# Varying a nanobody against a Psychrobacillus cupin

A tyrosine, able both to hydrogen-bond and to offer an aromatic face, lies among hydrophobic and acidic residues on the strands of our target, a cupin domain-containing protein from Psychrobacillus. The binder is a 113-residue nanobody. All structures and outcomes here come from computation, not measurement.

Target sequence: MEYELLSPSSGKQMSFFKMIVSPGDGTEDPLMFHGGEECGFMLVGSLRLEIEGEVYFIDEGDSIYFDSSLPHRFTNDGDTNAVAVWTMTHSF

Starting nanobody: DVQLQASGGGSVQAGGSLRLSCVASQNILSFRNMGWYRQVPGSQRERVALIGPRFIMIAGSVEGRFTISRDNAKNSIYLQMNNLKPEDSAVYYCRAKGDFVYWGQGTQVTVSS

Numbering is sequential along each chain and follows no antibody scheme. That tyrosine is the target's Tyr56, contacted by the binder's Asn33, Leu50, Phe55 and Met57. Alongside it, the binder's CDR2 backbone pairs with the target strand from Ser63 to Asp67. Each variant is compared with the current lead, initially the starting nanobody.

## Met57 to Phe

With Met57 to Phe, binding is expected to decrease relative to the current lead. This CDR2 methionine rests against the target's Tyr56, Ile58 and Ile64. The variant has no reliable modelled placement, but a rigid ring may fit that hydrophobic patch less well than a flexible chain.

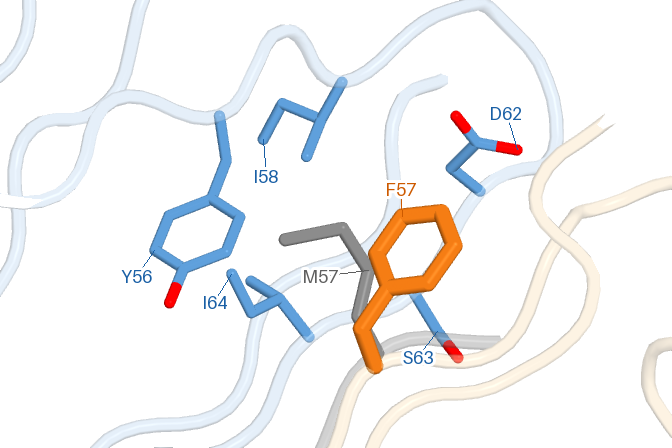
Met57 to Phe near the target's Tyr56, Ile58 and Ile64, with the old side chain gray, the new one orange and target residues blue. Throughout, dashed lines are the polar contacts of just the one model drawn; the description keeps to bonds found in a majority of the models.

## Met57 to Tyr

Met57 to Tyr likely disfavors complex formation. Tyrosine brings a similar ring, plus a hydroxyl, to the same patch, and again the docking is uncertain. Both results suggest that shape matters here as well as hydrophobicity, and Met57 stays.

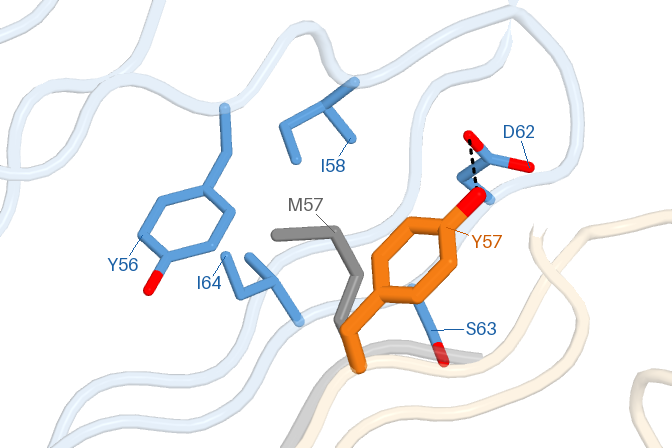
Met57 to Tyr beside the target's Tyr56, Ile58 and Ile64.

## Phe55 to Ala

Under Phe55 to Ala, predicted affinity moves downward. In CDR2, Phe55 lies against the target's Tyr56 and Phe66. No dependable binding geometry emerges for alanine, whose methyl group is probably too small to cover those rings.

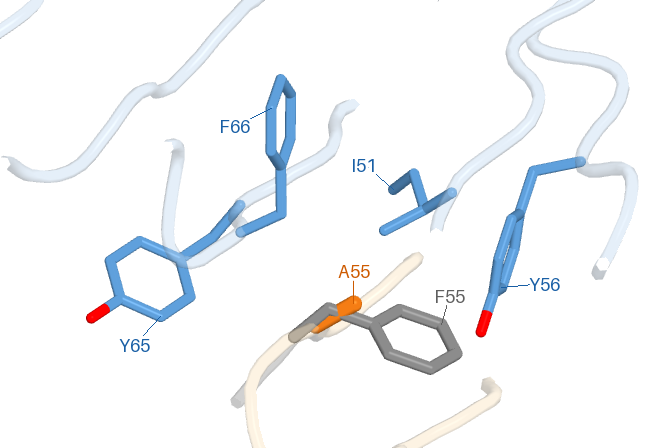
Phe55 to Ala near the target's Tyr56 and Phe66.

## Arg54 to His

The Arg54 to His variant's predicted affinity is about maintained. This CDR2 arginine forms a salt bridge with the target's Glu52, leans on Asp67 and Leu70, and makes a backbone hydrogen bond with Asp67. Histidine keeps only the Asp67 interactions, so the salt bridge appears dispensable. A tie leaves the current lead in place.

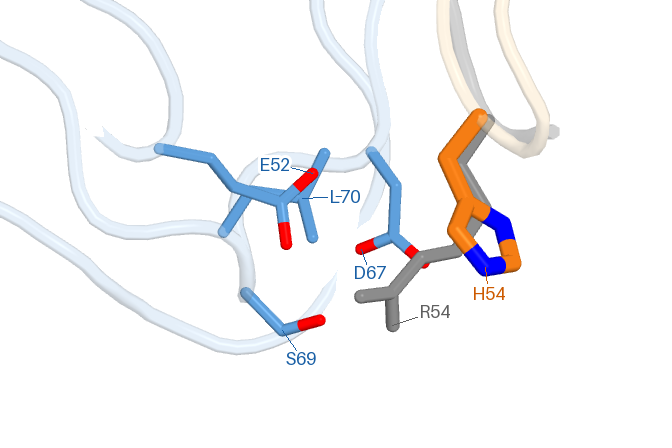
Arg54 to His with the target's Glu52, Asp67, Ser69 and Leu70.

## Ile58 to Gln

For this binder, Ile58 to Gln is predicted to help binding. Either residue at this CDR2 position pairs its backbone with the target's Ser63. Nearby, the binder's Gly60 gains a backbone hydrogen bond with the target's Gly61, while the binder's Glu63 loses its bond to Ser63.

Glutamine makes no new contact itself, so the benefit may be indirect, perhaps a better seating of the neighboring backbone. This variant becomes the current lead.

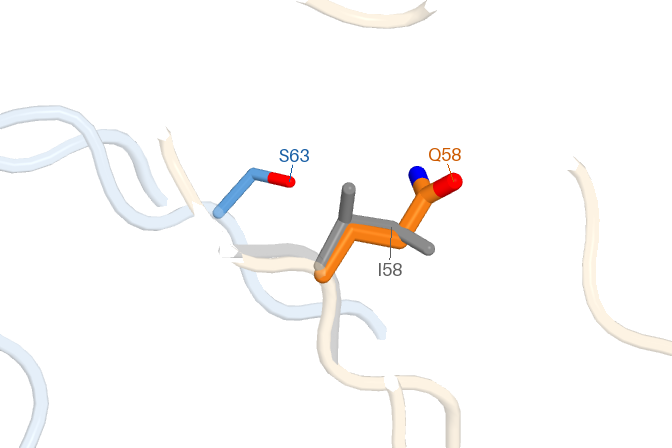
Ile58 to Gln beside the target's Ser63.

## Phe55 to His

With Phe55 to His, binding is expected to fall far below that of the current lead. The complex cannot be modelled with confidence. Histidine keeps a ring, but a smaller, more polar one, which is plausibly a poor partner for the target's Tyr56 and Phe66.

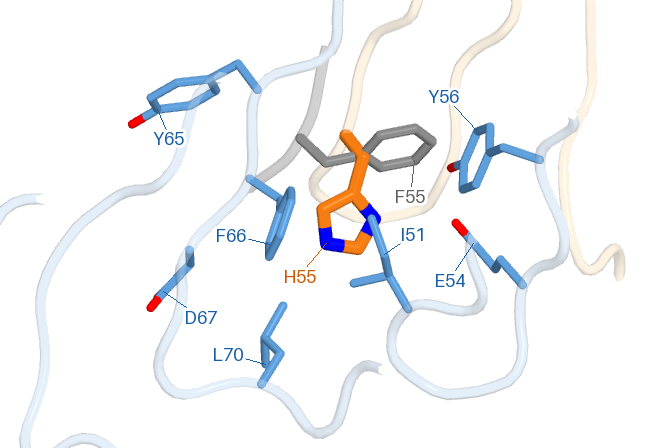
Phe55 to His among target residues including Tyr56 and Phe66.

## Phe55 to Asn

Phe55 to Asn likely disfavors complex formation strongly. It too yields no trustworthy arrangement. Burying an amide against the target's aromatic rings would cost it hydrogen bonds to water, a possible reason for the drop.

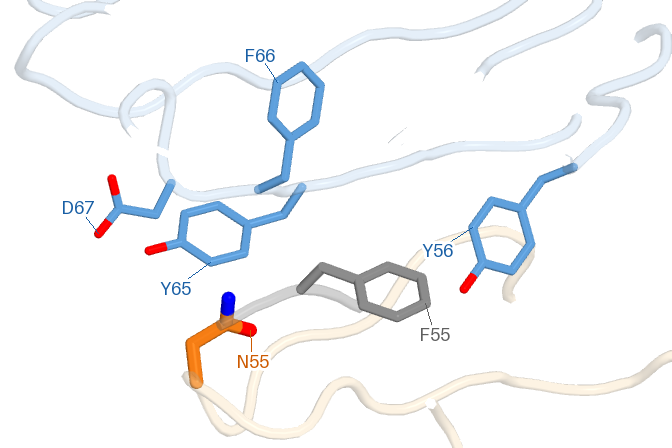
Phe55 to Asn, laid onto the earlier design's pose, near the target's Tyr56 and Phe66.

## Phe55 to Ile

Under Phe55 to Ile, computed affinity moves upward. Isoleucine retains the contacts with the target's Tyr56 and Phe66 and also reaches Ile64. In CDR3, the binder's Lys97 gains a salt bridge with the target's Glu54.

The position evidently needs no aromatic ring, and a branched hydrocarbon may fit more snugly. Ile55 joins Gln58 in the current lead.

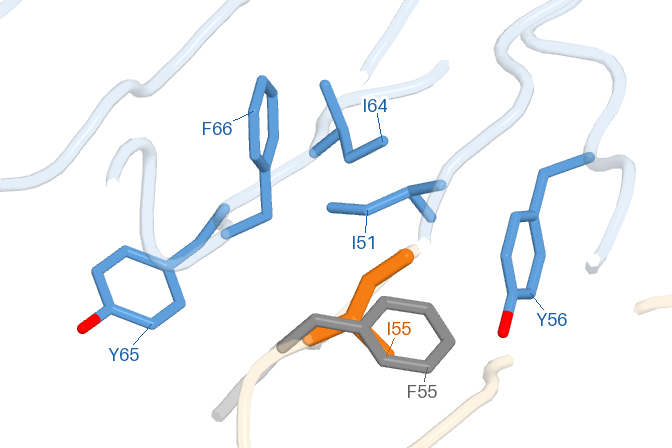
Phe55 to Ile with the target's Ile51, Tyr56, Ile64 and Phe66.

## Met57 to Phe, alongside Ile55 and Gln58

On this background, the Met57 to Phe variant's predicted affinity decreases sharply. The ring contacts the target's Ile58 and Asp62, giving up methionine's hold on Tyr56 and Ile64. The binder's Asn33 gains a hydrogen bond to the target's Glu54, but salt bridges disappear from its Arg32 and Lys97 to Glu54 and from its Arg47 to Asp62.

Such scattered losses suggest that an ill-fitting ring shifts the whole interface. Methionine is kept.

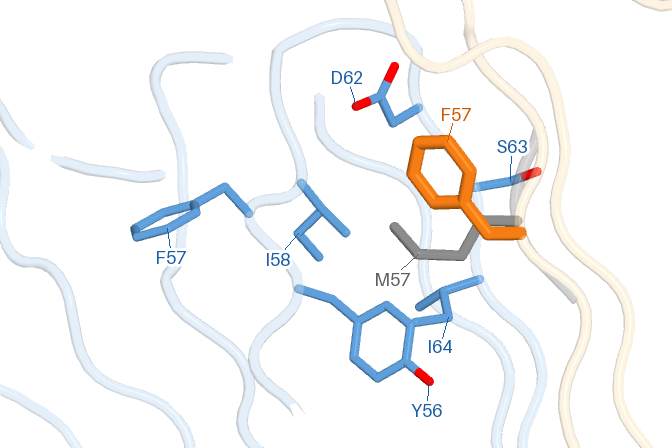
Met57 to Phe near the target's Tyr56, Ile58, Asp62 and Ile64.

## Asn33 to Asp

For this binder, Asn33 to Asp is predicted to be roughly binding-neutral. Asn33, in CDR1, hydrogen-bonds to the target's Tyr56. Aspartate has nearly the same shape and preserves that bond, though it puts a negative charge near the target's Glu54. Any repulsion seems tolerable, and the current lead is unchanged.

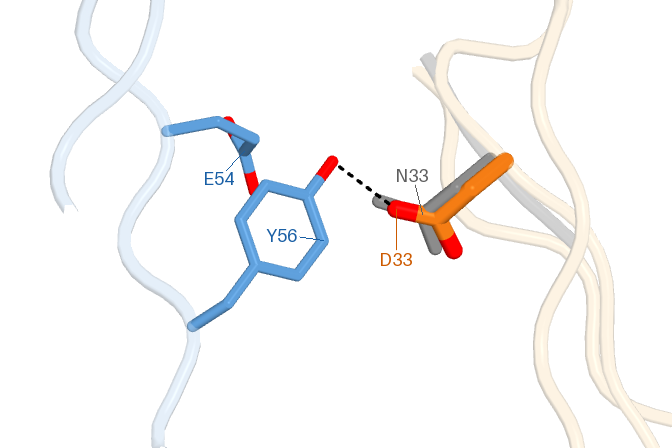
Asn33 to Asp beside the target's Glu54 and Tyr56.

## Asn33 to Lys

With Asn33 to Lys, binding is expected to decrease. Lysine forms a salt bridge with the target's Glu54 and lies along Tyr56, but the hydrogen bond to that tyrosine is gone. Read with the aspartate result, this suggests that a short hydrogen-bonding side chain matters more here than complementary charge. Asn33 stays.

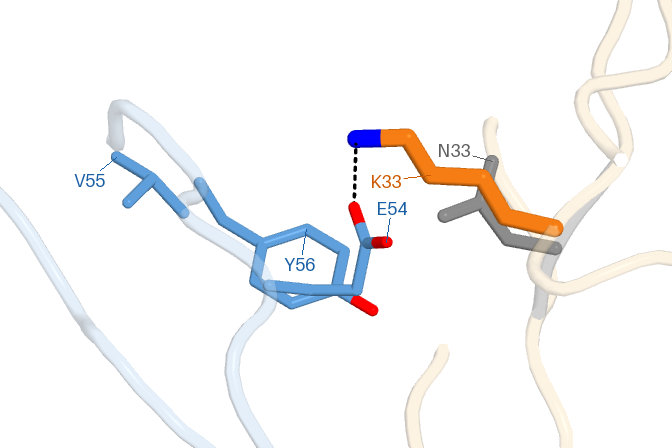
Asn33 to Lys with the target's Glu54, Val55 and Tyr56.

## Ile55 to Leu

Ile55 to Leu likely disfavors complex formation. Leucine still touches the target's Tyr56 and Ile64 but misses Phe66, while the binder's Arg32 gains a hydrogen bond to the backbone of the target's Glu52. These side chains are isomers, so the difference probably lies in where they branch. Isoleucine is retained.

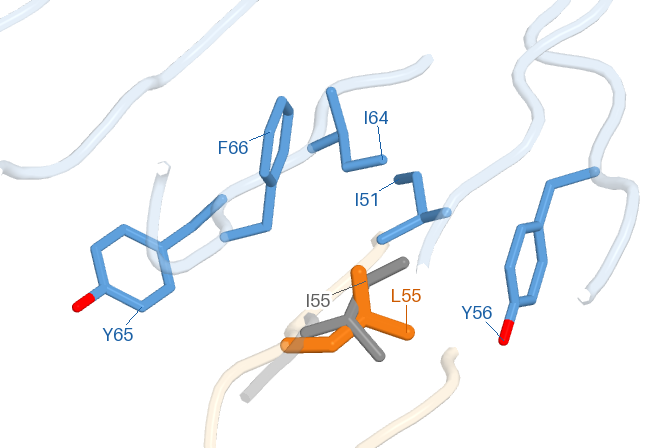
Ile55 to Leu near the target's Tyr56, Ile64 and Phe66.

## Arg32 to Asn

Under Arg32 to Asn, predicted affinity hardly moves. The CDR1 arginine's salt bridge with the target's Glu54 gives way to simple contact with that residue. Charge pairs near solvent often contribute little, because water competes for both partners, and that may apply here. The current lead keeps Arg32.

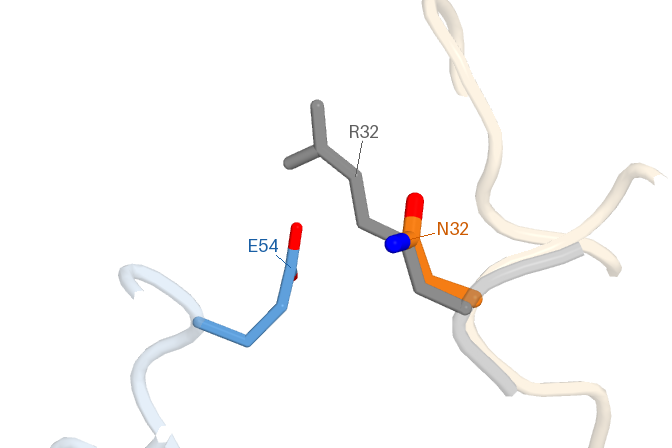
Arg32 to Asn beside the target's Glu54.

## Leu50 to Thr

The Leu50 to Thr variant's predicted affinity decreases steeply. Leu50, in CDR2, rests on the target's Tyr56, which the shorter threonine only grazes. The binder's Lys97 gains packing against the target's Glu54, but framework Arg47 loses its hydrogen bond to the backbone of the target's Phe57. Leucine may help position its neighbors, and it stays.

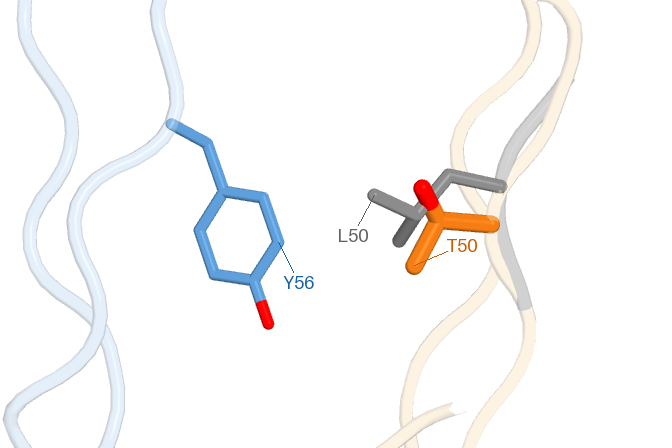
Leu50 to Thr next to the target's Tyr56.

## Ile56 to Trp

For this binder, Ile56 to Trp is predicted to help binding. This CDR2 residue pairs its backbone with the target's Tyr65 and, in the current lead, also lies against it. Tryptophan keeps both interactions and extends over the target's Ser63. Its broad ring plausibly covers more of the strand.

Other contacts rearrange. The binder's Arg32 trades its salt bridge with the target's Glu54 for a hydrogen bond to the Glu52 backbone, and its Arg54 gains one to Ser69. The binder's Ile55 shifts from the target's Ile64 and Phe66 to Ile51, so touching Phe66 cannot be essential. Trp56 is carried into the current lead.

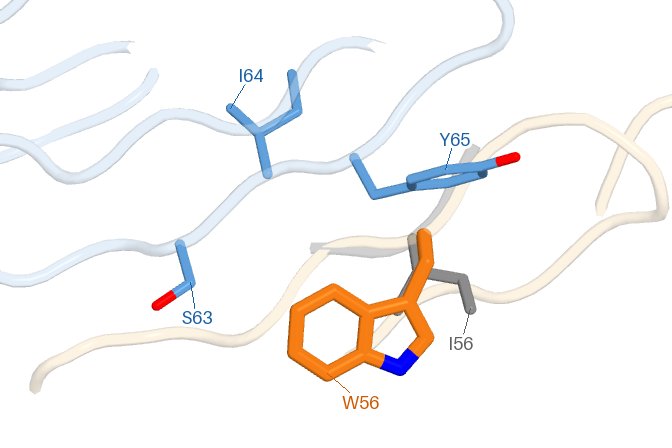
Ile56 to Trp with the target's Ser63, Ile64 and Tyr65.

## Leu50 to Gly

With Leu50 to Gly, binding is expected to decrease. Leucine now only brushes the target's Tyr56, and glycine makes no lasting contact, although the binder's Gly60 picks up a backbone bond with the target's Gly61. So small a loss of contact explains little; leucine may also support the shape of CDR2. It is retained.

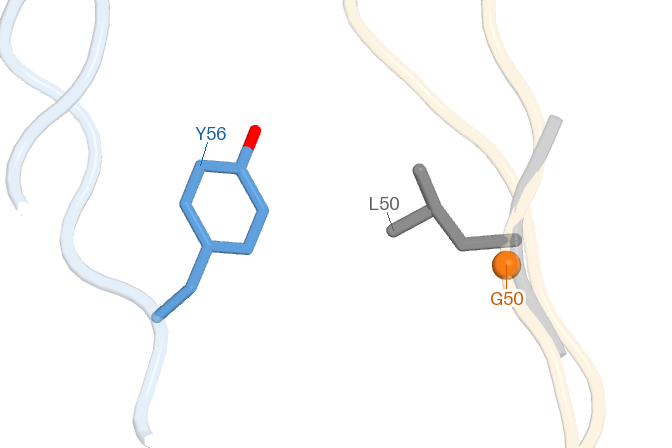
Leu50 to Gly next to the target's Tyr56.

## Leu50 to Trp

Leu50 to Trp likely disfavors complex formation by a wide margin. Tryptophan makes fuller contact with the target's Tyr56. The binder's Ile55 and Met57 regain the target's Phe66 and Ile58, respectively, and Arg32 recovers its salt bridge with Glu54. However, the current lead's salt bridge from CDR3 Arg95 to Glu54 is lost.

These contacts do not account for so large a drop, though crowding by the ring is possible. Leu50 stays.

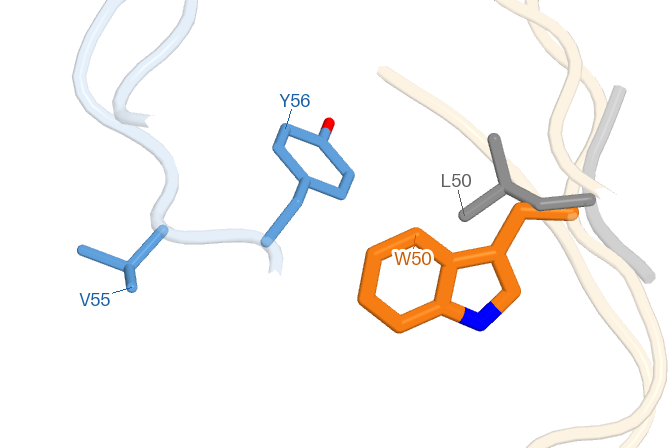
Leu50 to Trp beside the target's Val55 and Tyr56.

## Arg54 to Val

Under Arg54 to Val, computed affinity stays about level. Valine gives up arginine's present salt bridge with the target's Asp67 and hydrogen bond to Ser69, but keeps the Asp67 backbone bond and the packing on Asp67 and Leu70.

Elsewhere, the binder's Arg32, Trp56 and Met57 gain contact with the target's Glu54, Ile64 and Ile58, respectively, while its Ile55 leaves Ile51 and its Arg95 loses the Glu54 salt bridge. As with histidine, backbone pairing seems to matter more than charge. The current lead is unchanged.

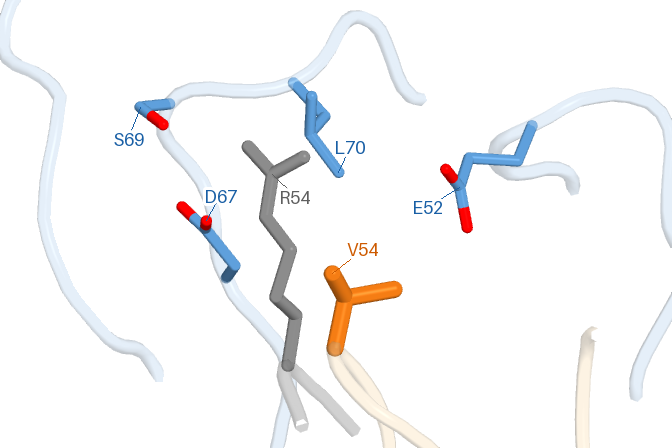
Arg54 to Val with the target's Glu52, Asp67, Ser69 and Leu70.

## Ala59 to Tyr

The Ala59 to Tyr variant's predicted affinity decreases greatly. Alanine, at the end of CDR2, just skims the target's Asp62. Tyrosine presses against it, and the binder's Arg47 loses its salt bridge to that aspartate. The binder's Ile55 also leaves the target's Ile51, and Arg32 replaces Arg95 as the salt-bridge partner of Glu54. The ring probably intrudes on space that Arg47 needs, and alanine is kept.

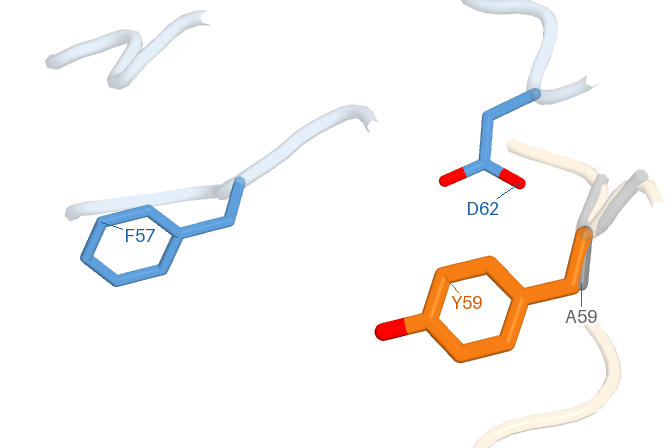
Ala59 to Tyr near the target's Phe57 and Asp62.

## The resulting design

The best design overall combines Ile58 to Gln, Phe55 to Ile and Ile56 to Trp. It is predicted to bind far better than the starting nanobody, and its interface is modelled with confidence.

Final sequence: DVQLQASGGGSVQAGGSLRLSCVASQNILSFRNMGWYRQVPGSQRERVALIGPRIWMQAGSVEGRFTISRDNAKNSIYLQMNNLKPEDSAVYYCRAKGDFVYWGQGTQVTVSS

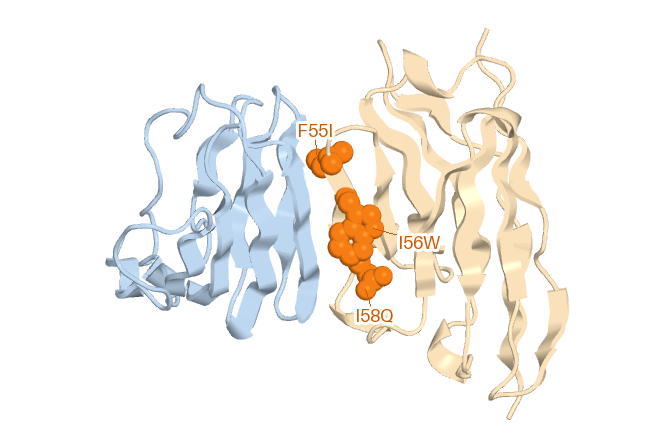
The final complex, with the target pale blue, the binder pale orange and side chains that differ from the start as orange spheres.

## What this target wants from a binder

The predictions favor a CDR2 whose backbone, at positions 54, 56 and 58, pairs with the target's Asp67, Tyr65 and Ser63. Along that stretch they prefer a broad tryptophan at binder position 56, covering the target's Ser63 and Tyr65, and glutamine over isoleucine at 58, for less clear reasons.

Around the target's Tyr56, they favor hydrophobic side chains of particular shapes: isoleucine at binder position 55, flexible methionine at 57 and medium-sized leucine at 50. A short hydrogen-bonding residue at 33 completes that cluster. Alanine at 59 appears to leave room for the binder's Arg47 to meet the target's Asp62, while positions 32 and 54 each tolerate losing their charge.

The predictions argue against tiny or polar residues at 55, even leucine there, aromatic rings at 57, lysine at 33, tyrosine at 59, and much smaller or larger residues at 50. On this target, an added salt bridge or extra contact does not by itself mean better predicted binding.